# Minibinder design against an Aspergillus EthD domain-containing protein

Target, the EthD domain-containing protein: MPTSPSGLLYVPSRIISPSRISLDAYNAWYDDIHVRDVLETSGINSAVRYETAADSSPWPFLALYPVQDIQFFNTEEFANIPSTSDALPGPTHSILDIAQFDIRRYREVGRRQDSNMPAGPTSHLLVVEFDLPSHVNKSDGQAVLDWFCGIYSGGASQRVGVYEVFWAMLYPDEKLDELPSYLALIEFDADKSVYDEAIKEIQSVAKVGQWKLHKAFNWS

Starting binder: SLLDLIEEAEKIRTKEQLREVLSRVQELASDAAEQGFSASERSVAKAFAAALKEVQEAGPDLDSPSAQFRLRFYAFQLQAKLFRGELDDR

A model of the two together, with the target as the first chain:
Amino acid sequence: MPTSPSGLLYVPSRIISPSRISLDAYNAWYDDIHVRDVLETSGINSAVRYETAADSSPWPFLALYPVQDIQFFNTEEFANIPSTSDALPGPTHSILDIAQFDIRRYREVGRRQDSNMPAGPTSHLLVVEFDLPSHVNKSDGQAVLDWFCGIYSGGASQRVGVYEVFWAMLYPDEKLDELPSYLALIEFDADKSVYDEAIKEIQSVAKVGQWKLHKAFNWS
Amino acid sequence: SLLDLIEEAEKIRTKEQLREVLSRVQELASDAAEQGFSASERSVAKAFAAALKEVQEAGPDLDSPSAQFRLRFYAFQLQAKLFRGELDDR
Repeated sequence: MPTSPSGLLYVPSRIISPSRISLDAYNAWYDDIHVRDVLETSGINSAVRYETAADSSPWPFLALYPVQDIQFFNTEEFANIPSTSDALPGPTHSILDIAQFDIRRYREVGRRQDSNMPAGPTSHLLVVEFDLPSHVNKSDGQAVLDWFCGIYSGGASQRVGVYEVFWAMLYPDEKLDELPSYLALIEFDADKSVYDEAIKEIQSVAKVGQWKLHKAFNWS
Repeated sequence: SLLDLIEEAEKIRTKEQLREVLSRVQELASDAAEQGFSASERSVAKAFAAALKEVQEAGPDLDSPSAQFRLRFYAFQLQAKLFRGELDDR
């Protein structure tokens, strides 16, 4: 059997019960317990968490998990990642009582990186959600990547990944049929102001989320 | 089947529907050995009953976004525990 593609687990979140859990306690659960549970699986070995850089966002927090083989999402091991913990408020100790989530699974379409990009995590991320124009051949990952990278002009050194959604469980106040099929991640370390014009160019055709690094885990 | 009940649970929107599914799951969990259920299947049936009770305790509005997400979240967990790794877009 041919190997299945690499992919990405994409998990925005928000706290709905701030009187029951502080931001510091939420981050401690996420960073010290939940990400550890995820990284102890055979299928996910690195993670990165971001917080919104926007003044107002329906999703203040984002967790990203690269996956080497998207078939991992079909395993019992993935399904057994705990959603409860003694560190979470009772009586259920369930994260679902205090926070809300979107869960999206993407397959990788293509990546490129400027030659002078250092390894490791970047301080800034743009998340771009888009659909392809009808003339772009969606079966050709390089064509998709080339089209995306052509919608904005330069900026600082960057790393770009493009992904296609194949599964999502959105929080029900959102509509699945309105979710764009493609996601681009633009990673960079330069001051965000270097990207102001690129952001404006991208925003003319796509939804852009602006994120700043919270913490990286086993990131290279 | 247990899988059919899990799929039915995703569609629960009323207290009556919840009680019906929960009752059927509890009956299956109690009779699993006589019906040829494995120890693994009995364990899933017990987890399913617990998840439905948790949804019932989370609030009275089963048509709410919170209840809908919780039911779908638990359904996917339980399906994977039955080693049914097929995940459909929703």

All structures and binding outcomes here come from computation, not from experiment.

Mutant 1. The p.Arg70Trp variant shows greatly reduced predicted binding, so the starting binder remains the working design. Binder Arg70 forms a salt bridge with target Asp97, lies against target Leu96 and hydrogen-bonds to its backbone. Bulky, uncharged tryptophan cannot keep the salt bridge, which may be why no reliable complex emerges.

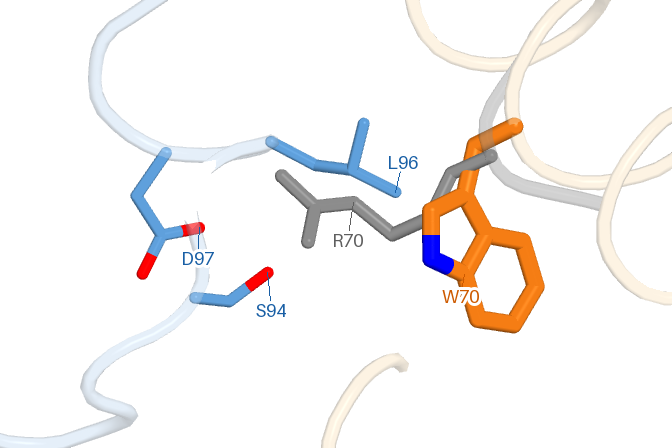
p.Arg70Trp overlaid on the earlier pose near target Leu96 and Asp97, with the old side chain gray, the new one orange and target residues blue. Only one of the repeated predictions is pictured each time, with dashes for its possible hydrogen bonds; a bond that most other predictions lack is treated as absent in the text.

Mutant 2. The binder bearing p.Lys81Leu and p.Leu87Ile is predicted to perform like the working design, which stays. Binder Lys81 only grazes target Glu76 and Asn80, whereas leucine rests on Glu76 and Ala79. Binder Ile87 hardly reaches the target, and binder Tyr74 loses target Leu96, so small gains and losses may cancel.

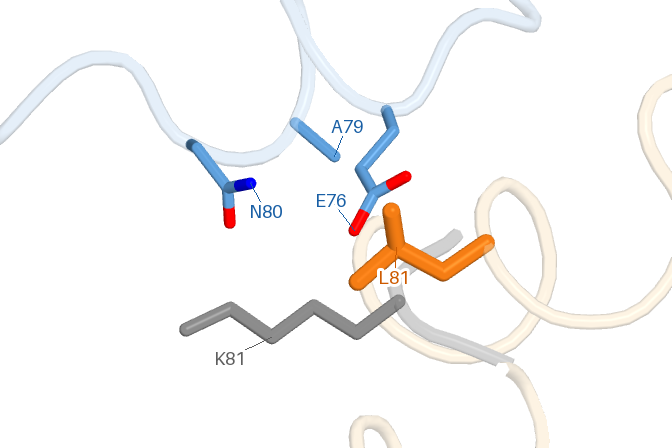
p.Lys81Leu beside target Glu76, Ala79 and Asn80.

Mutant 3. The p.Gln68Glu and p.Arg72Leu variant is predicted to be far less able to bind, and is dropped. Binder Gln68 brushes target Pro172, and binder Arg72 lies on target Met169. The mutant has no dependable pose. Both changes make the binder more negative, possibly a poor match for a surface bearing acidic residues.

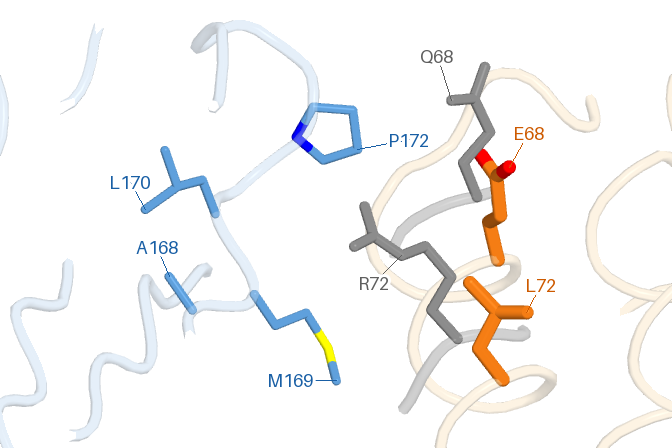
p.Gln68Glu and p.Arg72Leu overlaid on the earlier pose near target Met169 and Pro172.

Mutant 4. Per the model, p.Phe76Met with p.Arg84Val probably boosts affinity, and this becomes the working design. Flexible binder Met76 covers target Trp167 and Met169 as the phenylalanine did. Binder Arg84 has no stable partner, but valine meets target Thr75 and Glu76. Binder Gln68 and Lys81 settle against target Pro172 and Glu76 respectively, while binder Tyr74 leaves target Leu96. Either change could be responsible.

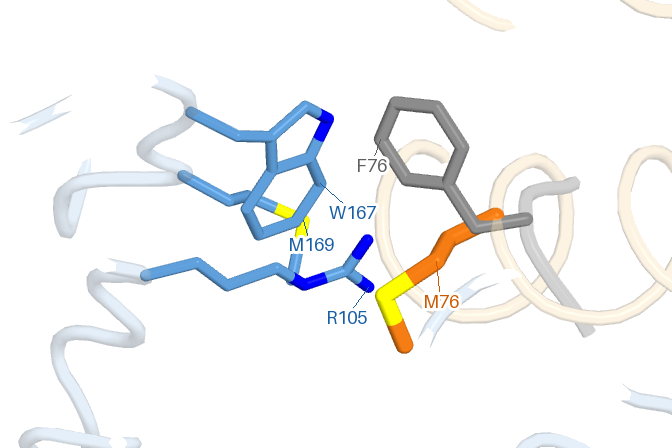
p.Phe76Met beside target Arg105, Trp167 and Met169.

Mutant 5. Swap in p.Arg72Lys and p.Lys81Arg and the binder ends up weaker in the prediction, so neither is kept. Binder Lys72 only skims target Met169. Binder Arg81 retains the hydrogen bond to target Asn80 but not the packing on Glu76, and binder Phe69 loses target Ile103. Charge is conserved, so side-chain shape seems to matter.

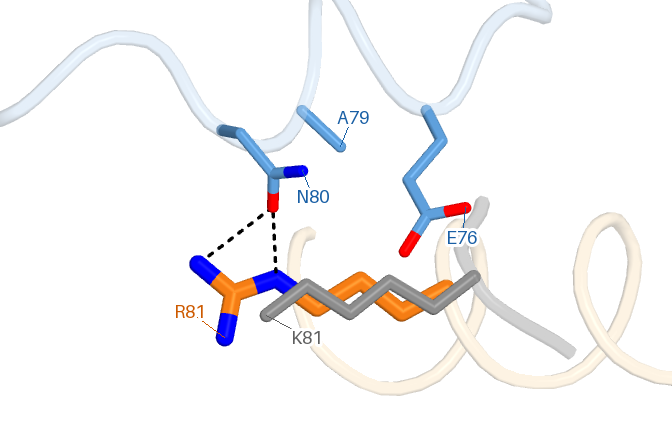
p.Lys81Arg beside target Glu76, Ala79 and Asn80.

Mutant 6. The p.Pro65Val and p.Met76Arg variant shows sharply reduced predicted binding and is discarded. Binder Pro65 sits against target Tyr171 and Pro172, and binder Met76 against target Trp167 and Met169. The model cannot place the mutant with confidence. A charge on a hydrophobic patch and a branched residue early in the helix are both plausible causes.

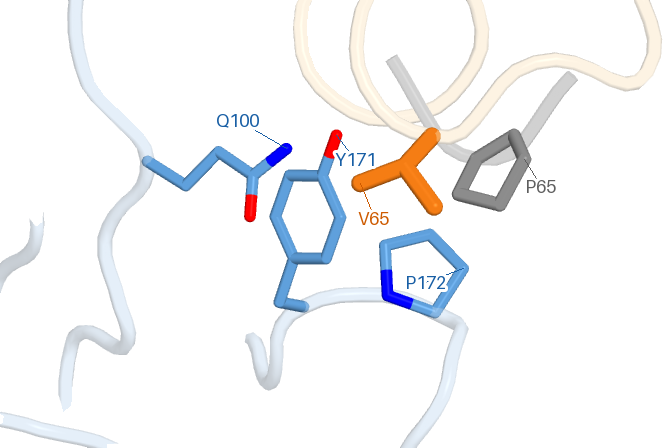
p.Pro65Val overlaid on the earlier pose near target Tyr171 and Pro172.

Mutant 7. The binder bearing p.Pro65Ala and p.Phe73Tyr is predicted to match the working design and is not adopted. Binder Ala65 still touches target Tyr171 and Pro172, and binder Tyr73 keeps the ring's contacts with target Ser83, Leu96, Ile103 and Met169. Proline appears dispensable, and the added hydroxyl seems to fit.

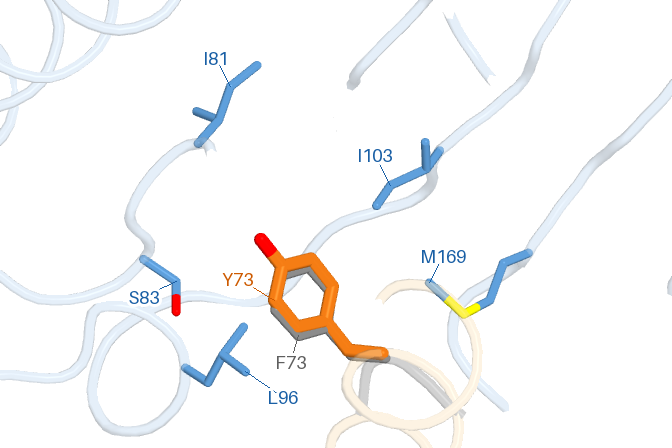
p.Phe73Tyr among target Ser83, Leu96, Ile103 and Met169.

Mutant 8. The p.Arg70His and p.Arg72Tyr variant is expected to be much less able to bind, and is set aside. No trustworthy pose remains. The two binder arginines engage target Leu96, Asp97 and Met169, and largely neutral rings lack their charge and flexibility. As in mutant 1, losing the Asp97 salt bridge may contribute.

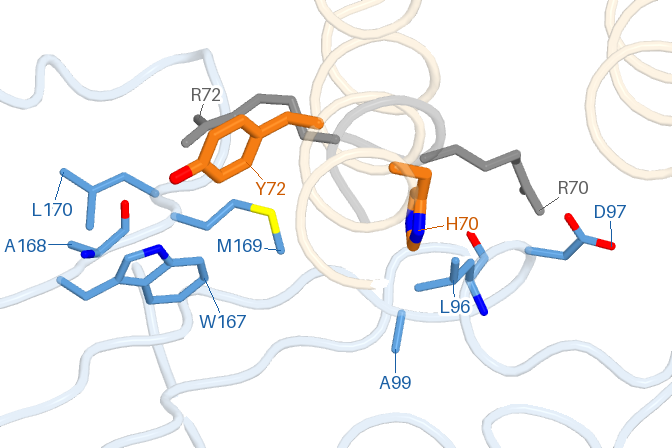
p.Arg70His and p.Arg72Tyr overlaid on the earlier pose near target Leu96, Asp97 and Met169.

Mutant 9. Per the model, p.Phe69Leu with p.Arg72Lys probably lowers affinity steeply, and the working design stands. Binder Phe69 fills a hydrophobic site formed by target Leu96, Phe101, Ile103, Met169, Tyr171 and Pro172, which leucine may be too small to span. This mutant has no reliable pose, whereas mutant 5 keeps one with binder Lys72. That casts suspicion on the leucine without isolating it.

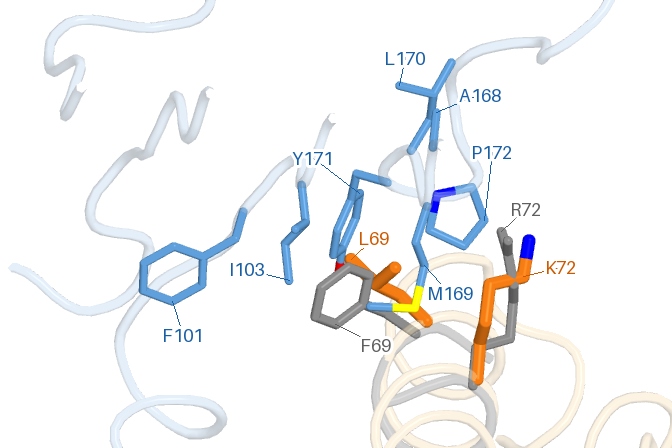
p.Phe69Leu and p.Arg72Lys overlaid on the earlier pose near target Phe101, Ile103, Met169 and Tyr171.

Mutant 10. Swap in p.Val84Ala and the result is a stronger predicted binder, which becomes the working design. Binder Val84 touches target Thr75 and Glu76, while alanine touches only Glu76. Lost contact does not explain a gain, but a smaller side chain that favors helices may seat more easily.

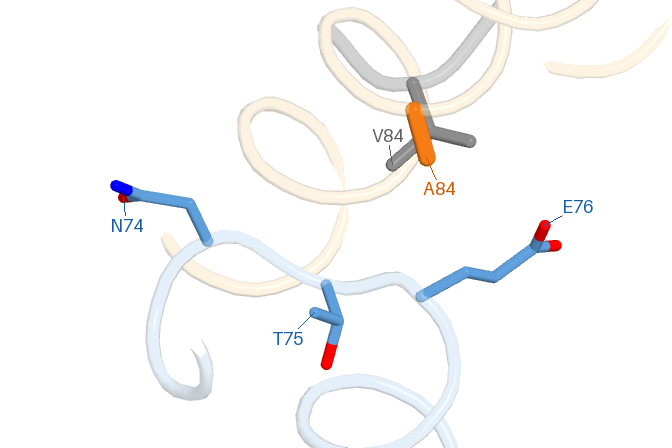
p.Val84Ala beside target Asn74, Thr75 and Glu76.

Mutant 11. The p.Ser43Arg and p.Ala80Ile variant shows improved predicted binding, and both changes are carried forward. Binder Ala80 scarcely reaches the target, whereas the larger isoleucine presses against target Asn74, Thr75 and Ala79. Binder position 43 makes no lasting contact either way, so filling that gap is the likelier cause, though it is not tested alone. The gain comes despite binder Met76 losing target Met169, binder Phe83 losing target Asn74, and binder Asp88 nearing the like-charged target Glu76.

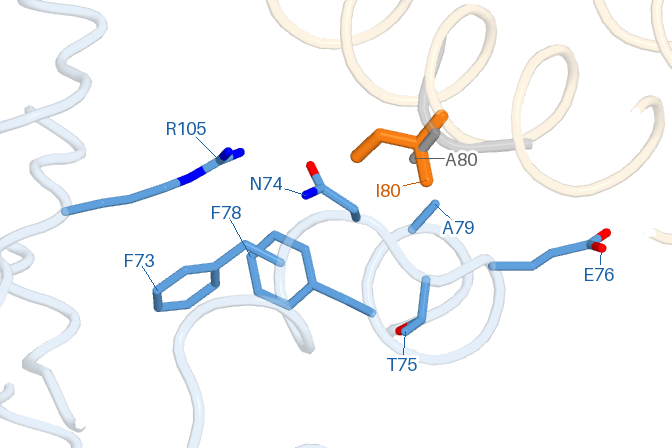
p.Ala80Ile beside target Asn74, Thr75 and Ala79.

Mutant 12. The binder bearing p.Gln77Lys and p.Leu78Ile is predicted to perform like the working design, which is retained. Binder Gln77 hydrogen-bonds to the backbone of target Ala79. Lysine lies along Ala79 and bonds to the backbone of target Ile81 instead, apparently an even trade. Binder position 78 stays clear of the target, and binder Asp88 no longer sits close to target Glu76.

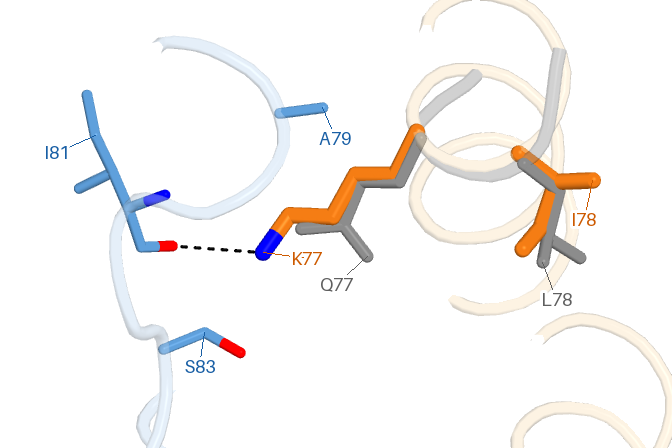
p.Gln77Lys and p.Leu78Ile with target Ala79, Ile81 and Ser83.

Mutant 13. The p.Gln77Tyr variant is expected to be far less able to bind, and is not kept. The ring rests on target Ala79 without the backbone hydrogen bond. Further along the helix, binder Pro65 and Ser66 lose their hold on target Tyr171 and Pro172, while binder Phe69 gains target Gln100 and binder Arg72 gains target Pro172 and the Met169 backbone. The ring's bulk may shift the whole helix.

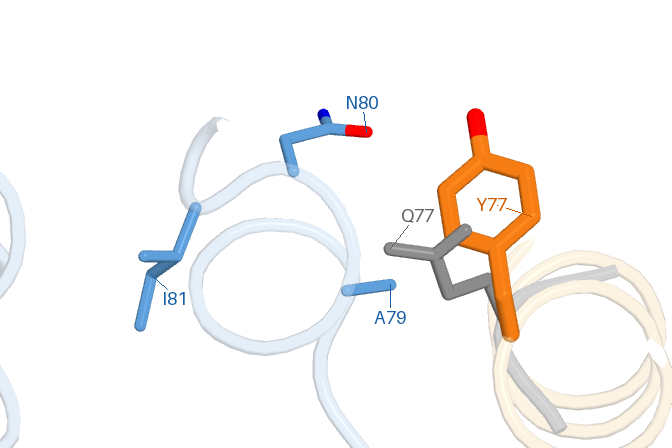
p.Gln77Tyr beside target Ala79, Asn80 and Ile81.

Mutant 14. Per the model, p.Ala58Ser probably does not alter affinity, and the working design stays. Position 58 lies in the binder's third helix, and neither side chain makes steady contact with the target.

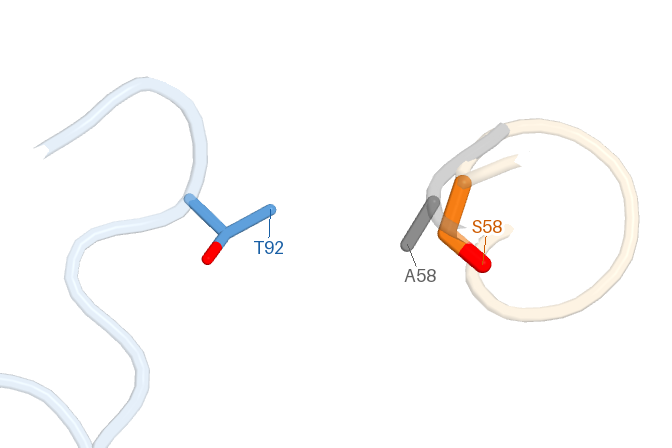
p.Ala58Ser shown with target Thr92.

Mutant 15. Swap in p.Asp61Glu and p.Gln77Lys and predicted binding stays about level, so neither is adopted. Binder position 61 is in a loop and does not engage the target. Binder Lys77 again lies on target Ala79 and bonds to the Ile81 backbone, supporting lysine as a stand-in for glutamine.

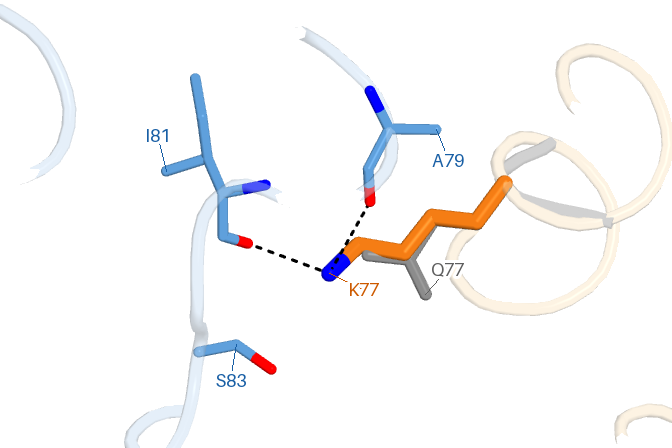
p.Gln77Lys beside target Ala79, Ile81 and Ser83.

Mutant 16. The p.Gln68Ser and p.Gln77Glu variant shows reduced predicted binding and is dropped. Binder Glu77 cannot donate a hydrogen bond to a backbone carbonyl and only grazes target Ala79 and Ile81. Binder position 68 trades a faint contact with target Pro172 for one with Asp173. Binder Met76 regains target Met169, but binder Ser66 loses its bond to target Tyr171 and binder Phe69 loses Pro172. The missing donor is a plausible cause, though the serine may share the blame.

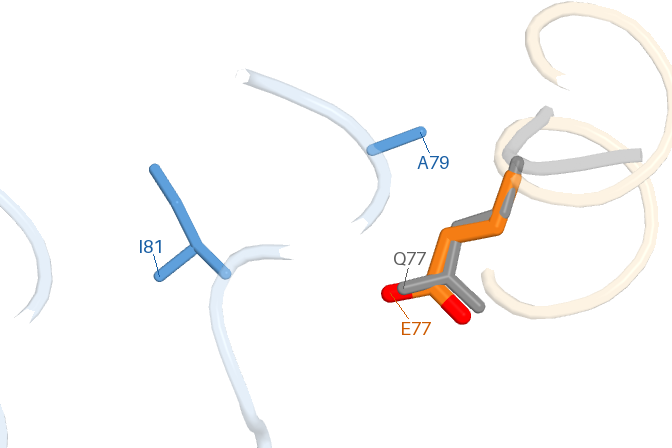
p.Gln77Glu beside target Ala79 and Ile81.

The best design overall is mutant 11, predicted to bind far better than the start. It carries p.Ser43Arg, p.Phe76Met, p.Ala80Ile and p.Arg84Ala.

Final binder: SLLDLIEEAEKIRTKEQLREVLSRVQELASDAAEQGFSASERRVAKAFAAALKEVQEAGPDLDSPSAQFRLRFYAMQLQIKLFAGELDDR

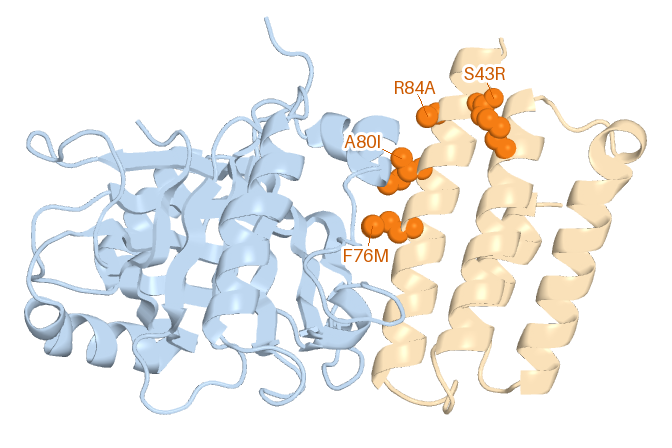
The final complex, with the target pale blue, the binder pale orange and side chains that differ from the start as orange spheres.

The predictions favor an interface carried by the binder's fourth helix, with Phe69 and an aromatic residue at 73 on the hydrophobic surface around target Leu96, Ile103 and Met169. They favor Arg70 opposite target Asp97, Arg72 over target Met169, and proline or alanine at 65 against target Tyr171 and Pro172. Further along the binder, they favor methionine at 76 on target Trp167, glutamine or lysine at 77 to bond to the target backbone, isoleucine at 80 against target Asn74, Thr75 and Ala79, and a small residue at 84.

The predictions disfavor tryptophan at binder position 70 and tyrosine at 77. On the weaker evidence of paired changes, they also argue against shrinking Phe69, replacing Arg72, and placing arginine at 76 or glutamate at 77.